Side-chain replacements in a minibinder for a phage neck terminator protein

The target was a phage neck terminator protein from Sutterellaceae.

Target sequence: MAAVVDLTQAQIFSAVEQFLLNFSTPPLTRDGLHVIPGNVNDQSLPADGGDFCIYTPLLMSRRGTNAEDWNTAPAEAVNYDEYVETVWQIDCFSRSMVSAQQLATTFELIARSEAGVSFFKPLSVDCLFAENLRNLSFVLDSKKYVSRWSLELHLGFWKQIQVSFDFFTSVNVNVVNVDVSFPPT

Starting minibinder sequence: SSMLMNIDAIDEEGDEYEISILAEPLPSDDPRKQQTRVAVIGLRFNGKEVPRRSPIEEEIPASEYVFGLGDVLQRLIKRALQAVRDYLAQ

Predicted complex (target, then binder):
Amino acid sequence: MAAVVDLTQAQIFSAVEQFLLNFSTPPLTRDGLHVIPGNVNDQSLPADGGDFCIYTPLLMSRRGTNAEDWNTAPAEAVNYDEYVETVWQIDCFSRSMVSAQQLATTFELIARSEAGVSFFKPLSVDCLFAENLRNLSFVLDSKKYVSRWSLELHLGFWKQIQVSFDFFTSVNVNVVNVDVSFPPT
Amino acid sequence: SSMLMNIDAIDEEGDEYEISILAEPLPSDDPRKQQTRVAVIGLRFNGKEVPRRSPIEEEIPASEYVFGLGDVLQRLIKRALQAVRDYLAQ
């Protein structure tokens, strides 16, 4: 088994942010205000009215392996390495209908290509695929048209789960994952 | 998708514990606000069901499910062990 990097939340959020900054067409401003995590309430929009993207973690799937037996002391902690498959909603916003679509389409194209794979690989992230490119444009309260295009970016990475069993002298843990898509055929 | 964790453990006195923890997504119209329920659904001590005065569970967001699941599991296991101690103290 190759060494497994245990990604932190900050590292995966940064990887998504850097992907969007690196492949944005037209280019997004690199100021922390034009590529924004979607888990922030009451987000201020960029004052310059420029194009921006919001990235939001949506869904996590864990692909657990059969539990390994932990029969021996010390049972201070059991470490599980699980592969995590995550889905990221990428929302692209613009006052120009062309720019938001171009941003989203480009991200989808790159994520499905070798360029996306090569970008994420040094970060210990697998670029699995992108899907569900959609036009979600809408009219704001005062009749302002907002161009919004979205896609779902599927990323995978390894995560260590650590649980302490220091009360016990012997532990066996079995993990079963139930996936609606069933295990790989 | 749901995850079921089954824990079979033995303490220094040779007593046997069975703890089952289920993590399941809760229904949501907005995937961005998806929550996951993580709950102890089975708890036995030496083969006997241990009653729980209240549910041993947490509802957590996607970020905590991915990045803090170990801590969540740890908290639930500790609460399960406390339920066993309370049961034995009766």

All structures and outcomes described here were predicted by a model, and none was measured in the laboratory.

The first round made the replacement Ala9Gly in the binder's first strand, and computed binding went up. Alanine had rested against target Phe168 and Val171, whereas glycine, which has no side chain, only grazed them and Ser170. Reduced contact did not explain the gain. This design became the template, the best so far and the basis for the next replacement.

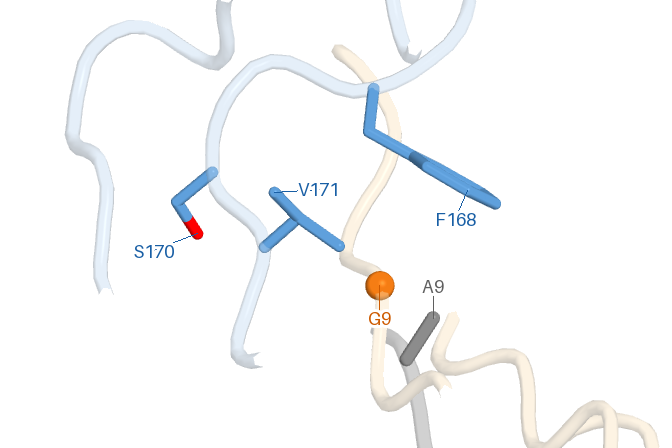
Ala9Gly beside target Phe168, Ser170 and Val171, with the old side chain in gray, the new in orange and target residues in blue. These views use one predicted model apiece and draw its polar contacts as dashes; the text counts only contacts that most of the models share.

Round 2 tried Phe67Trp in the binder's helix. By the model, the design was more likely to bind. Like phenylalanine, tryptophan lay against target Thr8, Gln9, Ile12, Met60 and Phe157, although a contact with Lys159 dropped away. Its larger ring system may have covered this partly hydrophobic patch more fully. Trp67 joined the template.

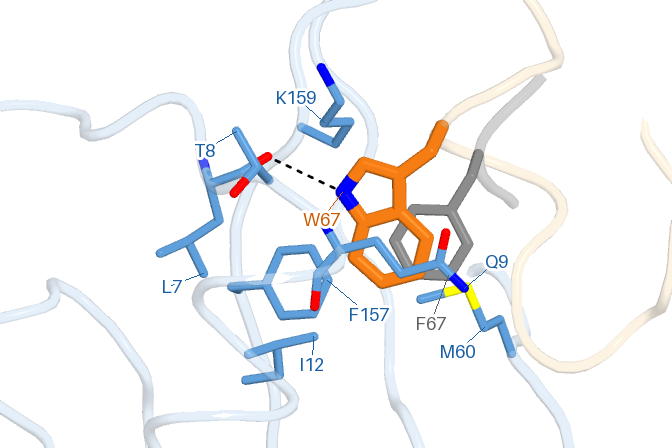
Phe67Trp with target Thr8, Gln9, Ile12, Met60, Phe157 and Lys159.

Round 3 paired Trp67Leu with Leu73Tyr, and computed binding fell sharply. Leucine at 67 reached only target Gln9 and Ile12, giving up Thr8, Met60 and Phe157. Farther along the helix, tyrosine at 73 met target Ile161 instead of Val163. Losing the broad aromatic surface was a plausible cause, but the two effects could not be separated. Neither replacement was kept.

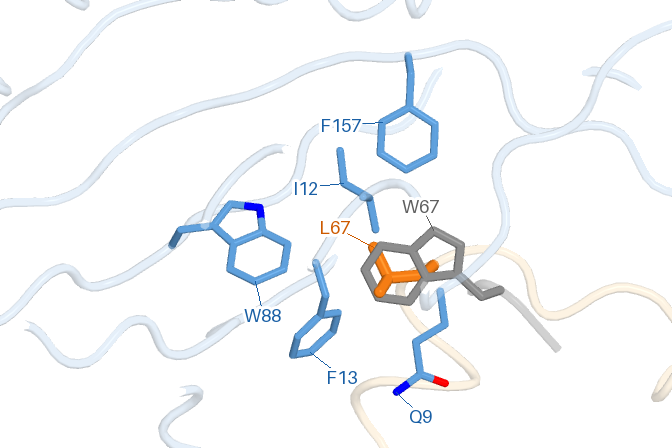
Trp67Leu near target Gln9, Ile12 and Phe157, with the old binder laid onto the new pose.

Val66Ala and Gly68Val, on either side of the tryptophan, came together in round 4. Computed binding rose. Alanine at 66 stayed against target Met60 and Lys159 but no longer reached Val84, and position 68 had no lasting target contact as either residue. Binder Ser1 and Ser2 also gained hydrogen bonds to target Arg62. A smaller residue at 66 may have let the helix settle, or replacing flexible glycine may have steadied it. Neither could be credited alone, and both entered the template.

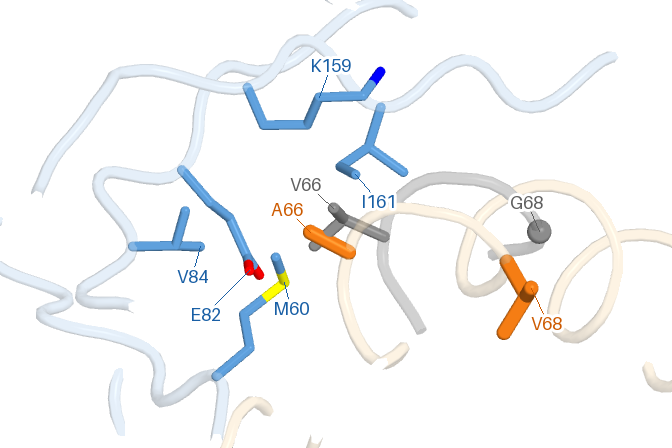
Val66Ala and Gly68Val, with target Met60, Val84 and Lys159.

Round 5 restored two original residues through Gly9Ala and Ala66Val, which left the design less likely to bind, by the model. Ala9 regained its packing against target Phe168 and Val171, and Val66 reached target Val84 again. The extra contact brought no net benefit, suggesting that at least one of these sites preferred the smaller residue. The template kept Gly9 and Ala66.

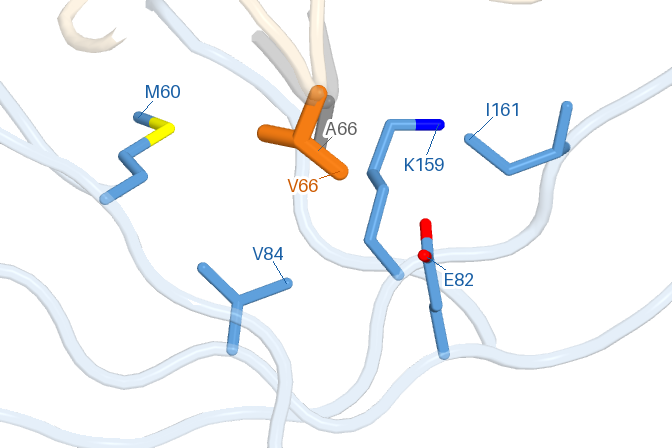
Ala66Val with target Met60, Val84 and Lys159.

In round 6, Tyr17Asn in the binder's second strand sent computed binding far down. Tyrosine had lain against target Phe167 and Phe168, but the short, polar asparagine merely brushed Phe168, and the binder shifted on the target. The aromatic ring had probably anchored this part of the interface, since an amide offers little to a pair of greasy rings. Tyr17 stayed.

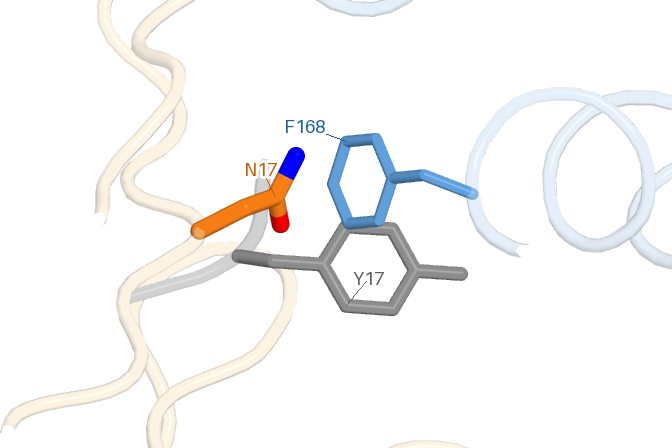
Tyr17Asn near target Phe168, with the old binder laid onto the new pose.

Round 7 introduced Glu64Ile in the loop before the helix, and computed binding was essentially unchanged. Glutamate had only skimmed target Met60, and isoleucine did the same with Met60 and Gln9. Trading a charge for a hydrophobic group presumably mattered little because neither sat snugly against the target. The template stood.

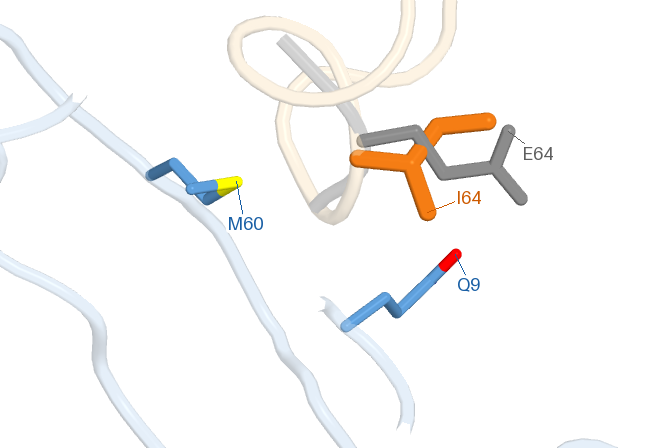
Glu64Ile with target Gln9 and Met60.

With Asp8Ile in round 8, the design was about as likely to bind as the template, by the model. Both residues in this first-strand position formed a backbone hydrogen bond with target Asn172. Strands pair through their main chains, which probably explained why such different side chains served equally well. Asp8 was retained.

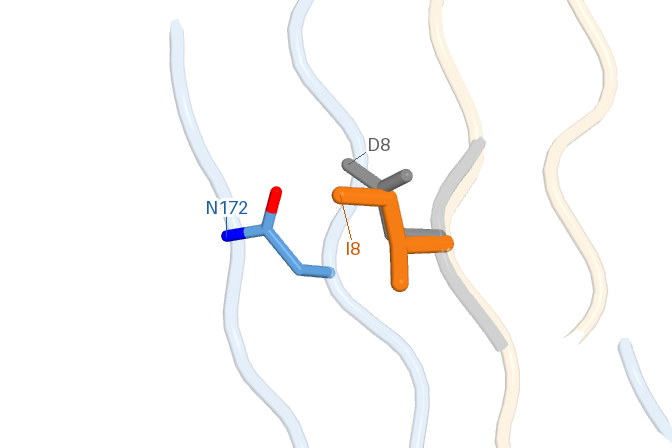
Asp8Ile with target Asn172.

Round 9 tested Trp67Ile alone, and computed binding dropped steeply. In the template, tryptophan spanned target Thr8, Gln9, Ile12, Met60, Phe157 and Lys159, of which isoleucine kept only Gln9 and Met60. Together with the phenylalanine and leucine variants, this suggested that the patch needed a broad, flat ring and that hydrophobicity alone was insufficient. Trp67 remained.

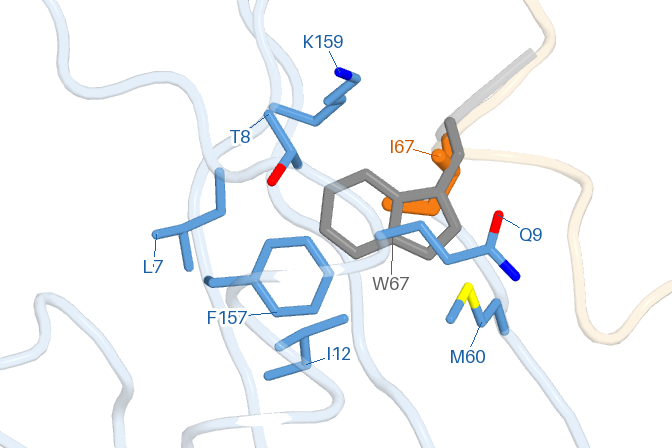
Trp67Ile with target Thr8, Gln9, Ile12, Met60, Phe157 and Lys159.

The helix replacement Ala66Glu, in round 10, made the design much less likely to bind, by the model. Alanine had sat against target Met60 and Lys159. Glutamate touched Met60 and Val84 and brought its negative charge close to target Glu82. Repulsion between the acids, along with the cost of placing a charge among hydrophobic side chains, was the likely reason. The replacement was discarded.

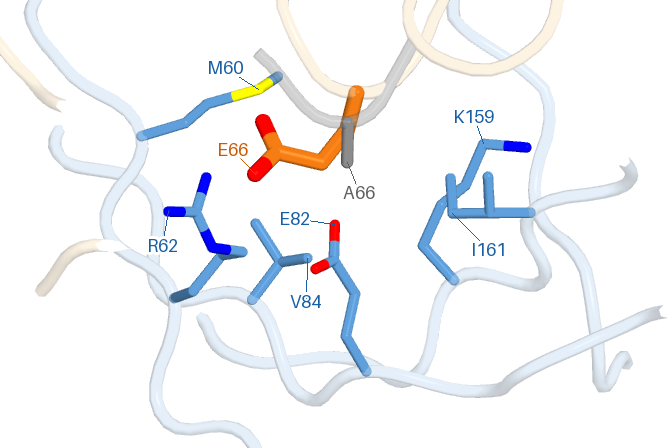
Ala66Glu with target Met60, Glu82, Val84 and Lys159.

Round 11 combined Ala62Ile in the loop with Tyr65Thr in the helix, and computed binding went down. Binder Ala62 had nestled against target Leu59 and formed a backbone hydrogen bond with Met60, while isoleucine made only glancing contact there. Tyr65 had lain across target Met60, Arg62 and Glu82, hydrogen bonding to the last, but threonine reached only Arg62. Either loss could have been responsible, and the template was left alone.

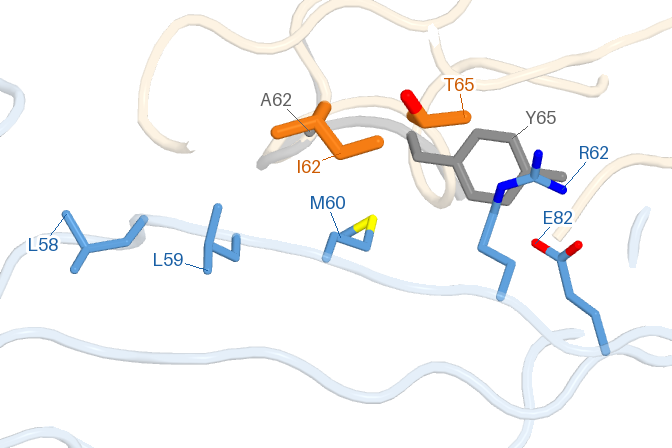
Ala62Ile and Tyr65Thr with target Leu58, Leu59, Met60, Arg62 and Glu82.

Computed binding also declined with the loop replacements Ala62Glu and Ser63Gln in round 12. Glutamine preserved serine's contact with target Pro57. Glutamate leaned on target Met60, but lacked alanine's backbone hydrogen bond to it and the contact with Leu59. That pointed toward binder position 62, although the paired change could not establish it. Neither was carried forward.

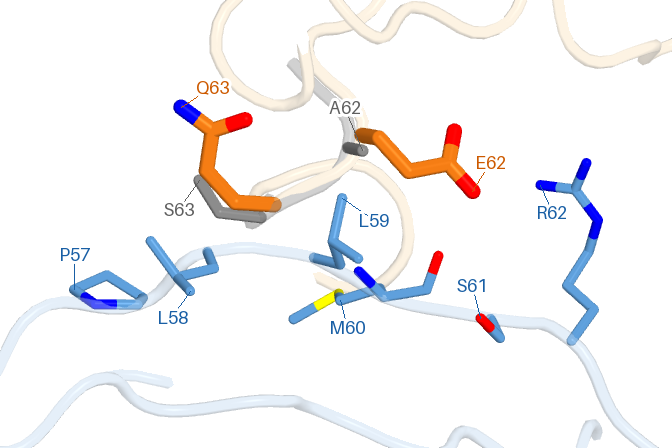
Ala62Glu and Ser63Gln with target Pro57, Leu59 and Met60.

Round 13 brought Leu4Val in the first strand and Arg32His in a loop, and computed binding held roughly level. Valine kept the backbone hydrogen bond to target Val176 and the packing against Val178, losing only the packing against Val176. Histidine, like arginine, touched target Leu58 and hydrogen bonded to Gln89, and it also reached Thr56. The main interactions apparently survived, and the template did not change.

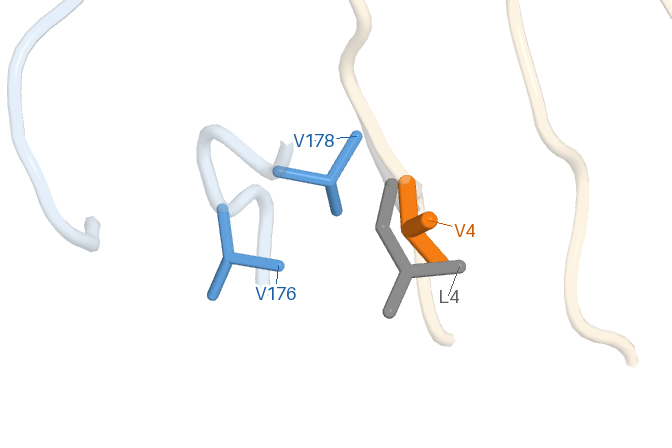
Leu4Val with target Val176 and Val178.

Round 14 made the single replacement Ala62Trp. The design became far less likely to bind, by the model. Tryptophan lay against target Met60 and hydrogen bonded to its backbone, but the main-chain pairing and the contact with Leu59 were gone. Isoleucine and glutamate had lost the same interactions, suggesting that this loop needed a small side chain to approach the target strand closely. Ala62 was kept.

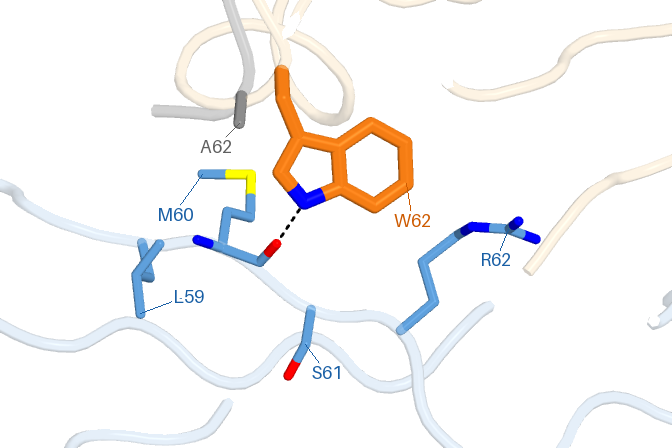
Ala62Trp with target Leu59, Met60, Ser61 and Arg62.

Two helix replacements, Tyr65Phe and Leu81Asp, lowered computed binding in round 15. Phenylalanine still covered target Met60 and Arg62 but, having no hydroxyl, lost the hydrogen bond and contact with Glu82. Aspartate at 81 touched target Phe167 but not Phe168, putting a charge where leucine had supplied a hydrophobic surface. Both were plausible costs of unknown relative size, and the pair was set aside.

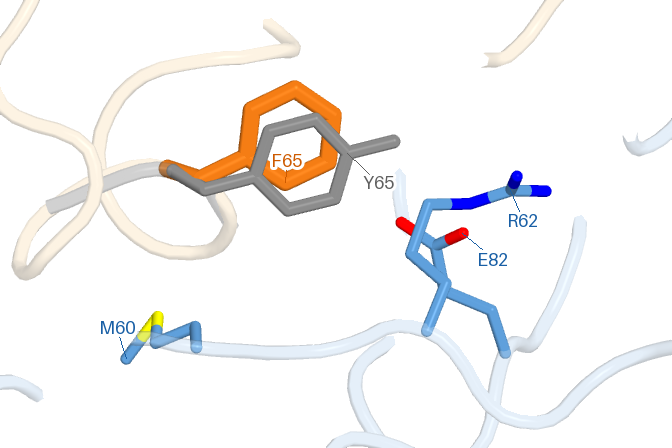
Tyr65Phe with target Met60, Arg62 and Glu82.

Round 16 changed the binder's N-terminus with Ser1Ala, and computed binding hardly moved. Serine's hydrogen bonds to target Arg62 and Asn177 disappeared, as did the bond from binder Ser2 to that arginine. Such bonds at a chain end probably contributed little, so their loss in other rounds was a weak explanation for those declines. The template retained Ser1.

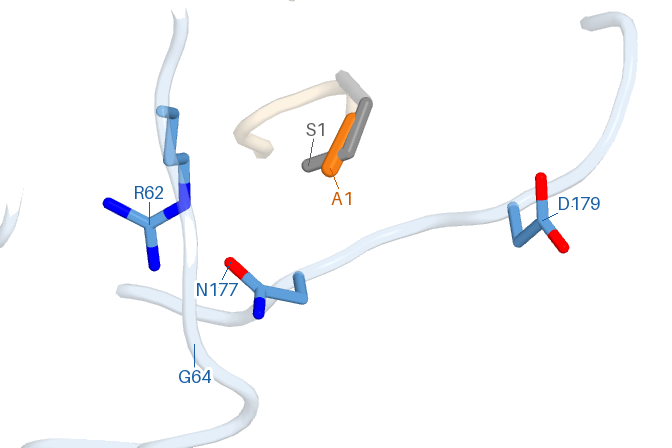
Ser1Ala with target Arg62, Gly64, Asn177 and Asp179.

After Tyr65Met in round 17, the design was less likely to bind, by the model. The flexible methionine only brushed target Met60 and Arg62, which the tyrosine ring had covered, and made no hydrogen bond to Glu82. This isolated change agreed with the threonine and phenylalanine rounds, suggesting that the site suited a ring tipped with a hydroxyl. Tyr65 stayed in place.

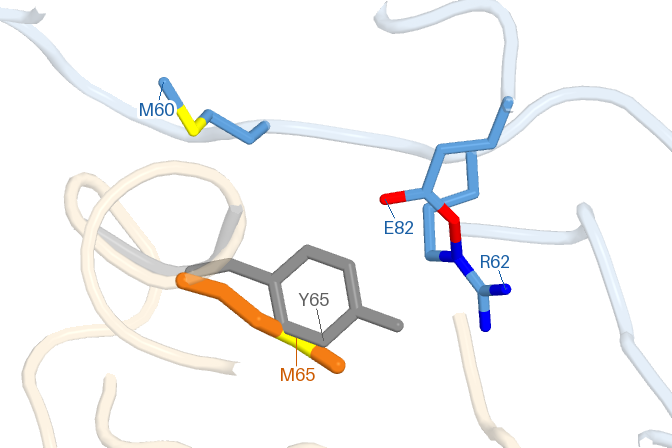
Tyr65Met with target Met60, Arg62 and Glu82.

Round 18 placed Pro31Tyr in a binder loop, with no appreciable change in computed binding. Proline had scarcely reached target Leu58, whereas tyrosine rested on Leu58 and Leu59 and hydrogen bonded to Glu152. The added contacts did not explain the flat result, though losing proline's rigidity might have offset them. The replacement was not adopted.

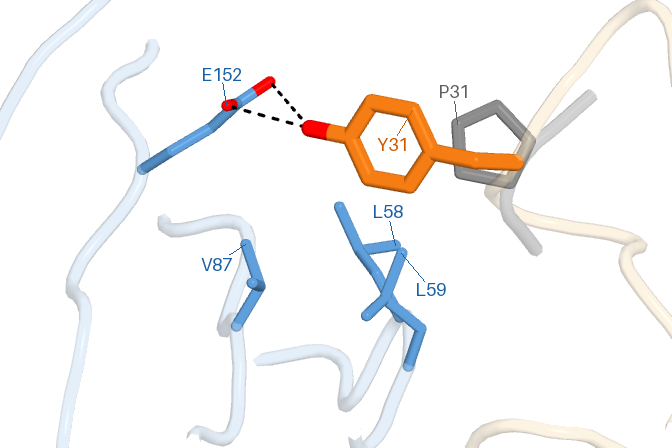
Pro31Tyr with target Leu58, Leu59, Val87 and Glu152.

The best design overall was the template from round 4, carrying Ala9Gly, Val66Ala, Phe67Trp and Gly68Val. By the model, it was far more likely to bind than the starting design, and its interface was predicted with confidence.

Final minibinder sequence: SSMLMNIDGIDEEGDEYEISILAEPLPSDDPRKQQTRVAVIGLRFNGKEVPRRSPIEEEIPASEYAWVLGDVLQRLIKRALQAVRDYLAQ

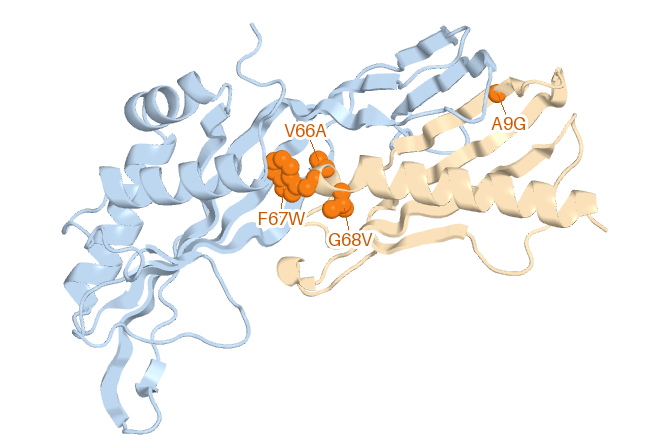
The whole final complex, with the target in pale blue, the binder in pale orange and side chains that differ from the start as orange spheres.

The predictions favored a binder whose first strand paired, backbone to backbone, with the target's stretch from Thr169 to Val178, and whose aromatic side chains covered the exposed patches. Tryptophan was preferred at binder position 67, against target Ile12, Met60 and Phe157. Tyrosine suited position 17, against target Phe167 and Phe168, and position 65, where it lay over target Met60 and Arg62 and hydrogen bonded to Glu82. Binder Leu73, Ile77 and Leu81 added hydrophobic contacts with target Val163, Phe165, Phe167 and Phe168, though none was tested alone.

Between these anchors, the predictions favored small residues: glycine at binder position 9, alanine at 62 and, less certainly, alanine at 66, which arrived together with Val68. They argued against bulk at 62, a negative charge at 66 near target Glu82, and non-aromatic residues at 17, 65 or 67. Binder positions 1, 4, 8, 31, 32 and 64 tolerated the replacements tried, with no predicted gain.